Biochemist: A phenylalanine sits among lysines on one helix of this site in DNA repair protein RecO, from unclassified Elusimicrobiota. The target sequence, possibly a single domain, is: MIQSVQAIILRAADAGDFAQKLTVYSRELGKFKANVAGVKKMASKLRSLAQPFAESRLQIYLHGTVRAGVNDPGKLIGGEPLAVRPRLRSTLDRMVQAQVFCETLDTLTKTFYPNEAEYDLLAGTLQSLEETEFPLLVRLRSTLILLKILGYGLRHHPVWKAMPASDRNLLLRLGSWPAEEAVFSSDEAETLSHITQSYLALFLPMPLKSEMFMRKVAAA

The starting minibinder, 66 residues long, is: SSRAERIAKKVEKKIEKEGIDNISEAIKVIQEVLKKNLFFNSDDLLYIFDRAEEKVKEIRERRKRR

Predicted complex (target, then binder):
């Protein structure tokens, strides 16, 4: 059956013979996998729609039942762009922060399990990352919001009471922080990164590969 | 992946041509090449970074032997 979905590309990977496998988060169907036929056979429009972080109205062929946890990949057959987000690739920092957030969302969410709050957060986070002077802070704030949506709100976890009061104050300031206003020192941003990533790690089966890349770039 | 290999070779060529011997400058080359990439994932990024780092080390070693 052909489905029309509003969706964001979380990840694209080689699938041989210039084909790609996509991980897609859609408003209507949640997260699923979709194949894109090889580049030689594909119109340039399909290549554009398959870019990571792009948001489009996609036409997806789904084979079999999407209910009951069927995991057969869909097929991207067409669509219309809604947001291309080219500035996410304008600096390595924006691109890496977007990738870390997308990998976080992918790791913590179930296939074919739609959640409007998760979709709105994803779309809003990618838009904010494109516009901000402070991509790290946007990503850290969005990570904590995602965990709250998933039922892992930091302020209700025992770690909240166990941390220093100064760390709690930083987290409260981050929670009220407008994306466009810089009110944190570099030391404060590093502390927030450590707190947030240490807390996130409690829910991950293994370290994120995008975070490993981010750390290599930062250490240089 | 064959796409990661092509990107890594582009990065290596540019590092070699410009004589880049520090990783901070090599990261700018990676960024420049990635702006035109239609896809990326974390495995590809790590591979490309490692290849760039090896090229920087190679250039440093040649300069020491002079």
């Amino acid at each position: 059956m052909i489905q029309s979905v509003q969706a964001i590309i979380l990840r694209a990977a080689d699938a041989g013979d210039f084909a790609q496998k996509l991980t897609v988060y859609s408003r209507e169907l949640g997260k699923f996998k979709a194949n894109v036929a090889g580049v030689k056979k594909m119109a340039s429009k399909l290549r554009s729609l398959a870019q990571p972080f792009a948001e489009s109205r996609l036409q997806i062929y789904l084979h079999g039942t999407v209910r009951a946890g069927v995991n057969d990949p869909g097929k991207l057959i067409g669509g219309e762009p809604l947001a291309v987000r080219p500035r996410l690739r304008s600096t390595l920092d924006r691109m890496v922060q977007a990738q870390v957030f997308c990998e976080t969302l992918d790791t913590l969410t179930k296939t074919f399990y739609p959640n409007e709050a998760e979709y709105d957060l994803l779309a809003g986070t990618l838009q904010s990352l494109e516009e901000t002077e402070f991509p790290l802070l946007v990503r850290l704030r969005s990570t904590l919001i995602l965990l709250k949506i998933l039922g892992y709100g930091l302020r209700h976890h025992p770690v909240w009471k166990a941390m220093p009061a100064s760390d709690r104050n930083l987290l409260l300031r981050l929670g009220s922080w407008p994306a466009e206003e810089a009110v944190f020192s570099s030391d404060e941003a590093e502390t927030l990164s450590h707190i947030t990533q240490s807390y996130l790690a409690l829910f991950l089966p293994m370290p994120l590969k995008s975070e490993m890349f981010m750390r290599k770039v930062a250490a240089a | 992946s064959s796409r990661a290999e092509r990107i890594a070779k582009k990065v290596e060529k540019k590092i070699e041509k410009e004589g880049i011997d520090n990783i901070s400058e090599a990261i700018k080359v990676i960024q420049e090449v990635l702006k035109k990439n239609l896809f990326f994932n974390s495995d590809d990024l790590l591979y490309i970074f490692d290849r760039a780092e090896e090229k920087v080390k190679e250039i440093r070693e040649r300069r020491k032997r002079r």

How do they meet?

Structural biologist: That residue is the target's Phe213, and the binder's third helix lies against it. All the structures and outcomes here come from computation, so they are plausible but untested.

Biochemist: Taking mutations as the binder's and the parent as the best design so far, what does Leu46Phe do?

Structural biologist: It is predicted to diminish binding. Leu46, on the third helix, touches the target's Lys209, Met212, Phe213 and Lys216. The ring loses Lys209 and may fit less well than a branched chain.

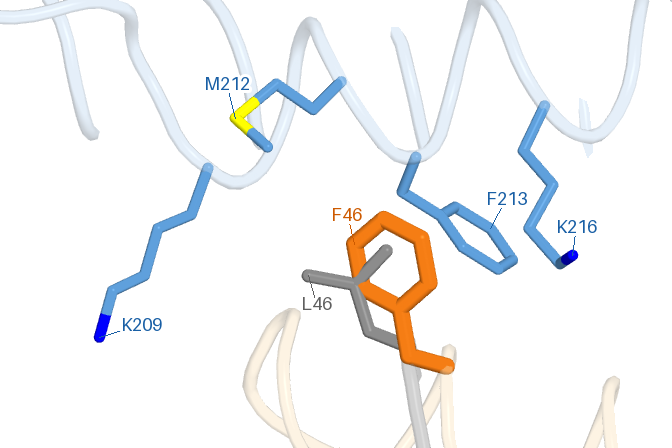
Leu46Phe beside Lys209, Met212, Phe213 and Lys216, with the old side chain gray, the new one orange and target residues blue. These views use one predicted model apiece and draw its polar contacts as dashes; the description keeps to bonds found in a majority of the models.

Biochemist: And next door, Leu45Phe?

Structural biologist: Predicted binding diminishes again. The ring keeps leucine's contact with the target's Phe213 and adds Met95 and Gln99, so touching more residues need not help.

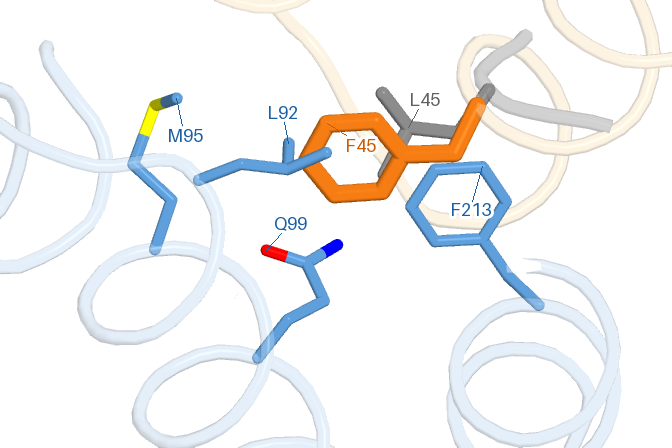
Leu45Phe with the target's Met95, Gln99 and Phe213.

Biochemist: What about Phe49Gln?

Structural biologist: That is predicted to diminish binding sharply. Phe49, further along the helix, covers the target's Phe213, Lys216 and Val217, while the variant has no reliable placement. A polar amide probably suits that greasy surface poorly.

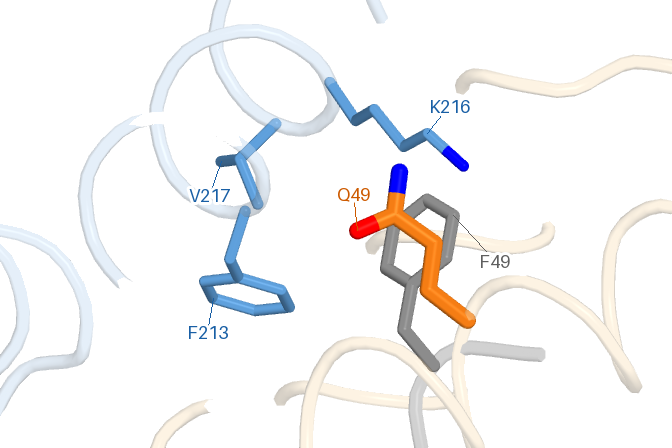
Phe49Gln with the target's Phe213, Lys216 and Val217.

Biochemist: Leu45Met/Phe49Ile?

Structural biologist: The pair is expected to diminish binding. Met45 adds the target's Gln99 to its Phe213 contact, and Ile49 no longer reaches Val217. Neither can be blamed alone.

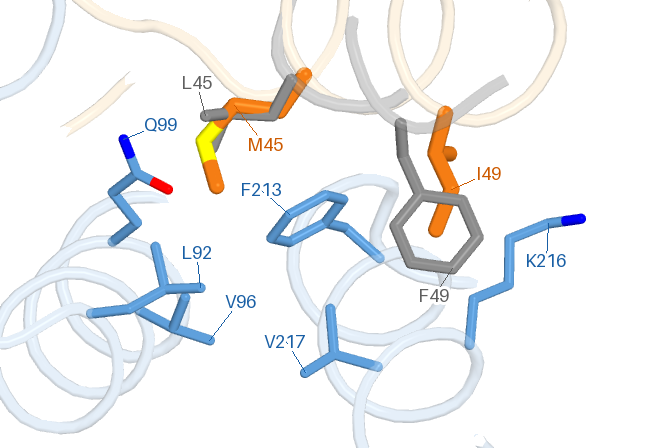
Leu45Met/Phe49Ile with the target's Gln99, Phe213, Lys216 and Val217.

Biochemist: How does Ser42Tyr fare?

Structural biologist: It diminishes predicted binding. Ser42, at the start of the third helix, rests against the target's Lys209 and Ser210, hydrogen bonding to the latter's backbone. Tyrosine trades that bond for others to Arg11 and Gln99, but the binder's Asp43 and Leu46 each lose a contact, suggesting crowding.

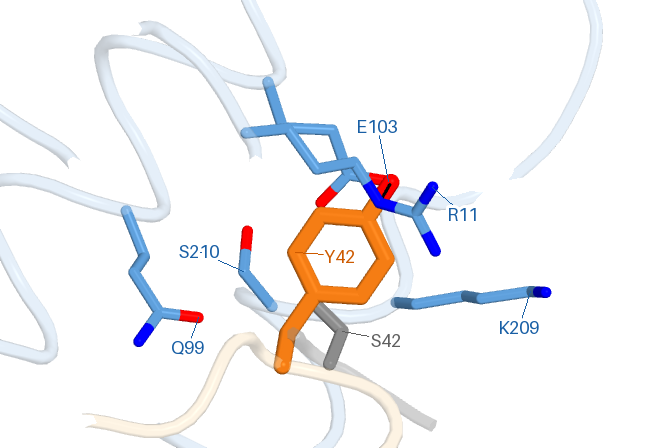
Ser42Tyr with the target's Arg11, Gln99, Glu103, Lys209 and Ser210.

Biochemist: And Phe49Leu?

Structural biologist: Predicted binding is essentially unchanged, and the parent stays. Leucine gives up the target's Val217 but still covers Phe213 and Lys216, apparently enough nonpolar contact to match phenylalanine.

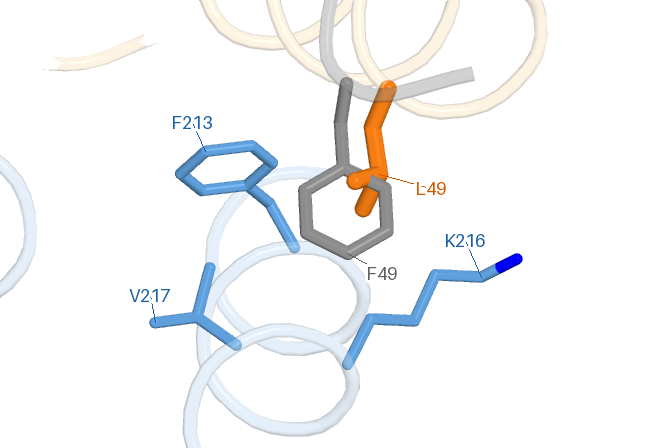
Phe49Leu with the target's Phe213, Lys216 and Val217.

Biochemist: Phe49Trp?

Structural biologist: This is predicted to boost binding, and it becomes the parent. The indole keeps the target's Phe213, Lys216 and Val217 and extends to Ala220. The broader ring likely buries more hydrophobic surface, including the carbon chain of the lysine.

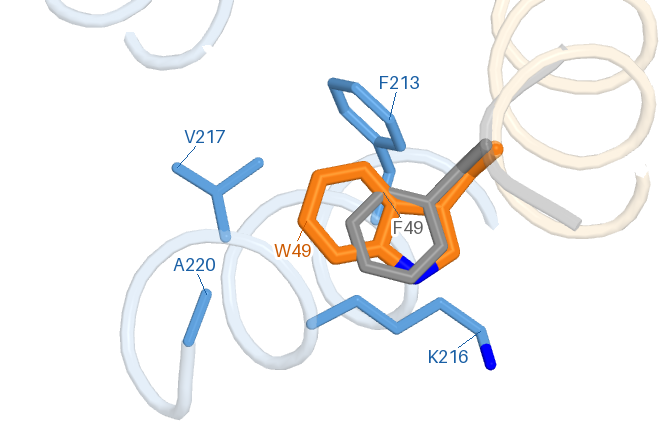
Phe49Trp with the target's Phe213, Lys216, Val217 and Ala220.

Biochemist: What happens with Ser42Leu/Trp49Ala?

Structural biologist: Together they greatly diminish predicted binding, leaving no trustworthy arrangement of the complex. Alanine removes the ring over the target's Phe213, and leucine puts a greasy group by Lys209 and Ser210. Either could contribute.

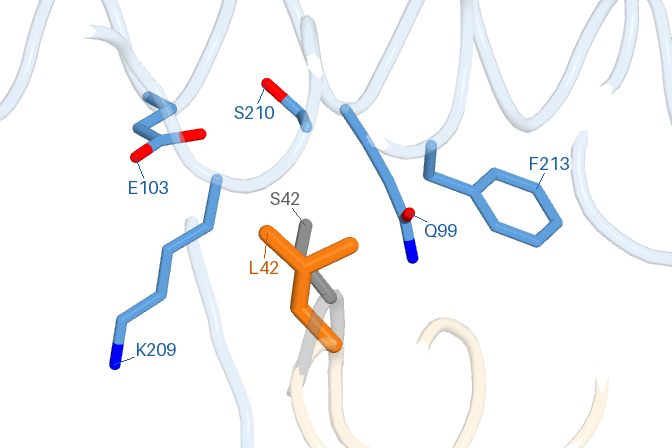
Ser42Leu, one of the two mutations, with the target's Gln99, Glu103, Lys209 and Ser210.

Biochemist: Asn41Ser?

Structural biologist: The model shows no real change in binding, so it isn't kept. In this parent, Asn41, in the loop before the third helix, only grazes the target's Arg11, Ala12, Ala13 and Gln99. Serine brushes Ala12, so there seems little to lose.

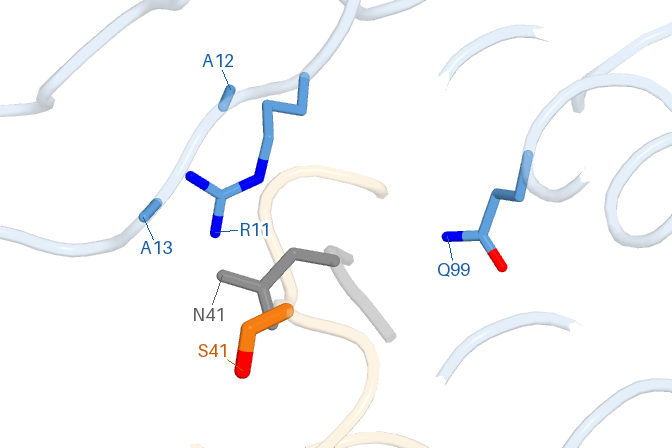
Asn41Ser with the target's Arg11, Ala12, Ala13 and Gln99.

Biochemist: What of Ser24Glu/Phe40Tyr?

Structural biologist: Binding is predicted to diminish. On the second helix, Glu24 loses serine's hydrogen bond to the backbone of the target's Ala220. In the loop, Tyr40 skims Ala12, Pro52 and Gln99, hardly more engaged than phenylalanine. The lost bond may matter, but the mutations aren't separated.

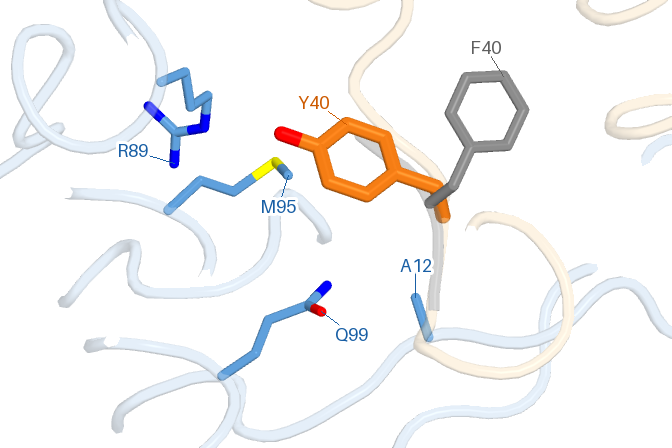
Phe40Tyr, one of the two mutations, with the target's Ala12 and Gln99.

Biochemist: Ser42Asn?

Structural biologist: Expected binding holds about level, and the parent stands. Asparagine lies against the target's Lys209 and Ser210 as serine does, suggesting room for a compact polar side chain.

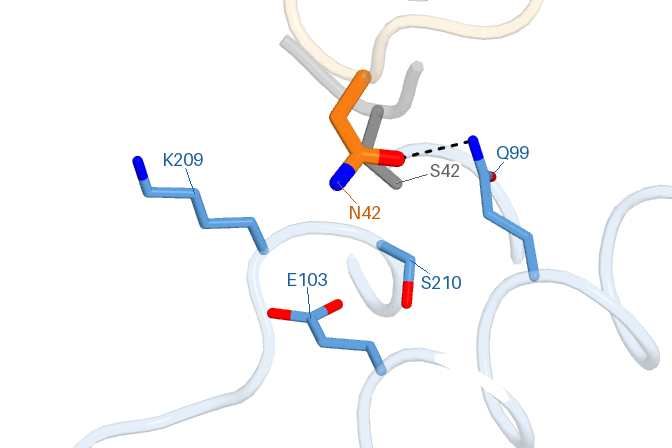
Ser42Asn with the target's Lys209 and Ser210.

Biochemist: And Trp49Asp?

Structural biologist: It is predicted to diminish binding severely, and the binder has no dependable position. Aspartate could in principle pair with the target's Lys216, but it puts a short, charged group where the indole covers Phe213 and Val217, which is probably costly.

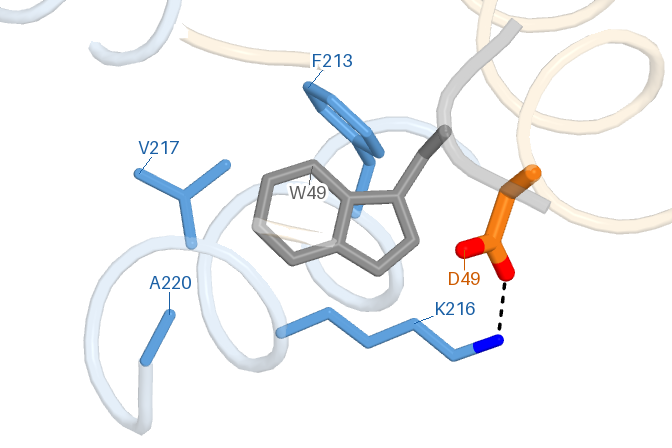
Trp49Asp with the target's Phe213, Lys216, Val217 and Ala220.

Biochemist: Ile23Tyr/Trp49Leu?

Structural biologist: These diminish predicted binding by a wide margin. Tyr23, on the second helix, touches the target's Ala220 as isoleucine does, while Leu49 loses Val217 and Ala220. The binder's Gln31 also loses its hydrogen bond to the target's Leu92 backbone. Since leucine only matches phenylalanine, giving up tryptophan plausibly explains part of the drop.

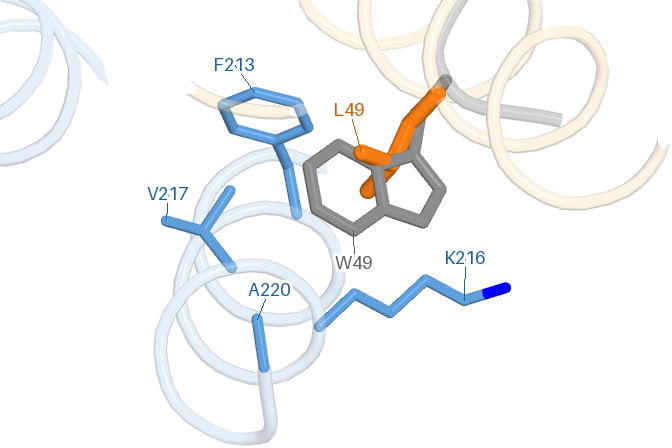
Trp49Leu, one of the two mutations, with the target's Phe213, Lys216, Val217 and Ala220.

Biochemist: What does Leu46Phe do with Trp49 present?

Structural biologist: Here too it is predicted to diminish binding. Both side chains touch the target's Met212, Phe213 and Lys216, so the contacts don't explain it; shape might.

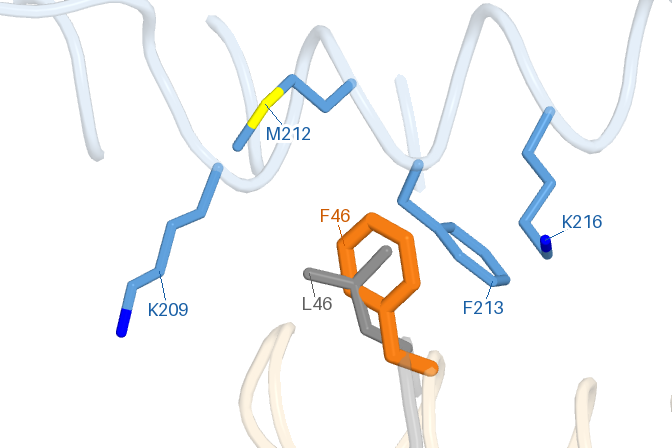
Leu46Phe with the target's Met212, Phe213 and Lys216.

Biochemist: And Ser1Thr/Leu46Phe?

Structural biologist: Modelled binding diminishes. Thr1, at the binder's N-terminus, adds a hydrogen bond to the target's Asp14, while Phe46 keeps leucine's partners. The new bond apparently cannot offset a ring that is unfavorable on its own.

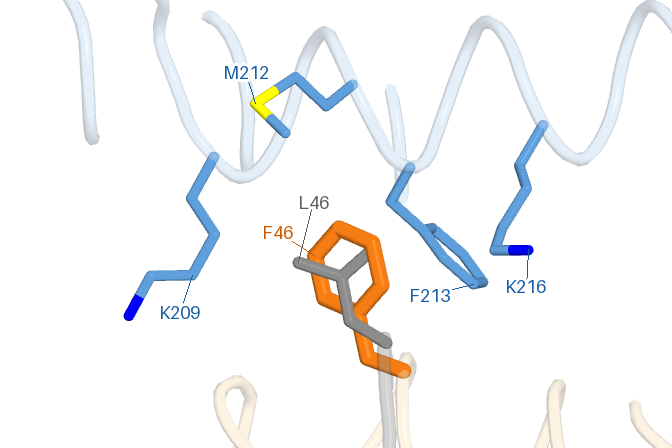
Leu46Phe, one of the two mutations, with the target's Lys209, Met212, Phe213 and Lys216.

Biochemist: How about Leu38Pro?

Structural biologist: A large boost to binding is predicted, making this the parent. Leu38, in the loop after the second helix, scarcely reaches the target's Gln51, whereas proline sits against it. The binder's Ser2, Ile27 and Leu34 gain contacts with Asp14, Val217 and Met95 respectively, though some others are lost. Proline restricts the backbone and may hold the loop in a shape that seats the whole binder better.

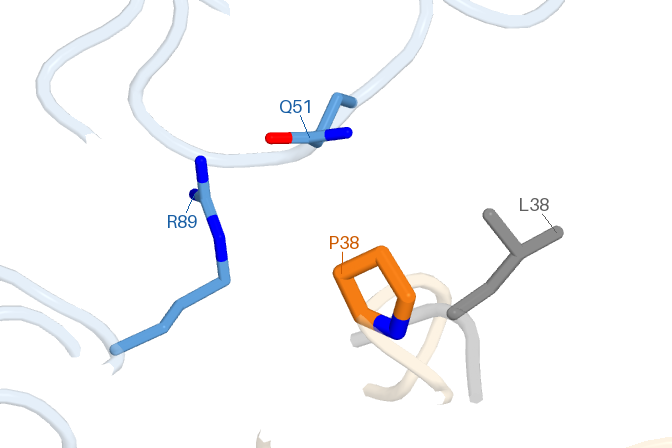
Leu38Pro with the target's Gln51 and Arg89.

Biochemist: Asn41Gly?

Structural biologist: That is expected to diminish binding. In this parent, Asn41 leans on the target's Arg11 and hydrogen bonds to the Ala12 backbone. Glycine does neither, and Pro38 loses the target's Gln51. Serine was tolerated when this position was less engaged, so the cost could reflect lost contacts or a looser loop.

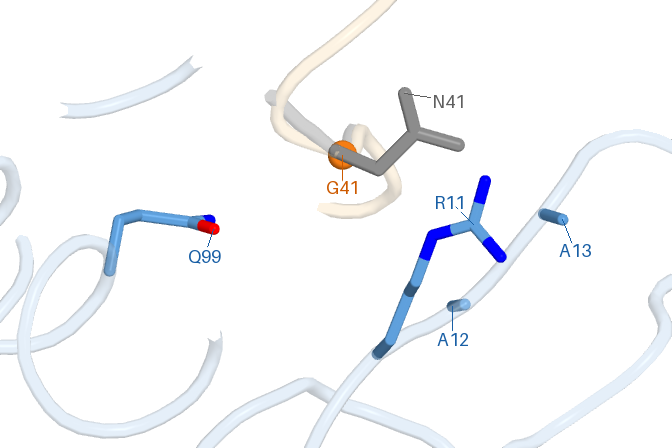
Asn41Gly with the target's Arg11, Ala12 and Gln99.

Biochemist: And Lys35Ile/Phe40Gly?

Structural biologist: The pair is predicted to boost binding and is carried forward. Lys35, on the second helix, only skirts the target's Arg89, while isoleucine settles on Ser90. Gly40 gives up Met95 but forms a backbone-to-backbone hydrogen bond with Ala12. The binder's Phe39 gains the target's Phe53, and Arg3 exchanges its Asp14 salt bridge for hydrogen bonds to Gln20 and Gln51. Removing a like charge near Arg89 and letting the loop approach more closely could both help, but the credit can't be divided.

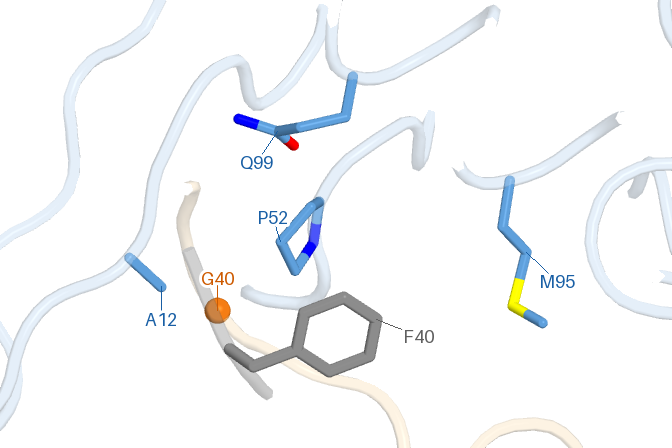
Phe40Gly, one of the two mutations, with the target's Ala12 and Met95.

Biochemist: Which design comes out best?

Structural biologist: The one carrying Lys35Ile/Leu38Pro/Phe40Gly/Phe49Trp, predicted to bind far better than the start. Its sequence is: SSRAERIAKKVEKKIEKEGIDNISEAIKVIQEVLIKNPFGNSDDLLYIWDRAEEKVKEIRERRKRR

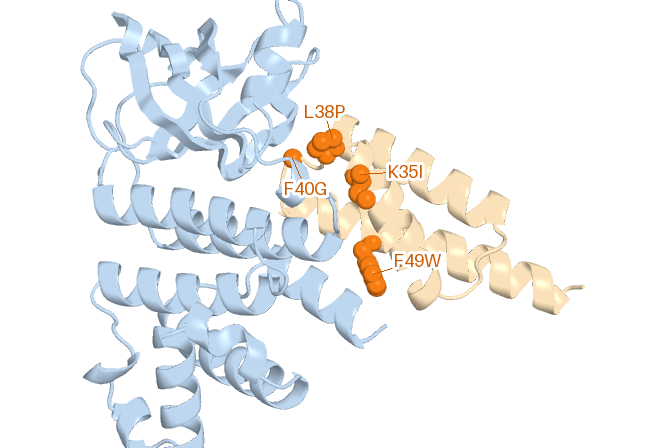
The final complex, with the target pale blue, the binder pale orange and side chains that differ from the start as orange spheres.

Biochemist: So what does this target want from a binder?

Structural biologist: The predictions favor hydrophobic cover for the target's Phe213, Lys216 and Val217, with tryptophan at binder position 49 and leucines at 45 and 46. Beside the target's Lys209 and Ser210, they favor a small polar residue at 42, with Asp43 supplying salt bridges to Arg11 and Lys209.

In the binder's loop they favor proline at 38, seemingly for its shape, since its Gln51 contact is absent from the final complex. They also favor Asn41 and, as a pair, Ile35 and Gly40, with positions 40 and 41 bonding to the target's Ala12 backbone. They disfavor glutamine or aspartate at 49, phenylalanine at 45 or 46, tyrosine at 42 and glycine at 41.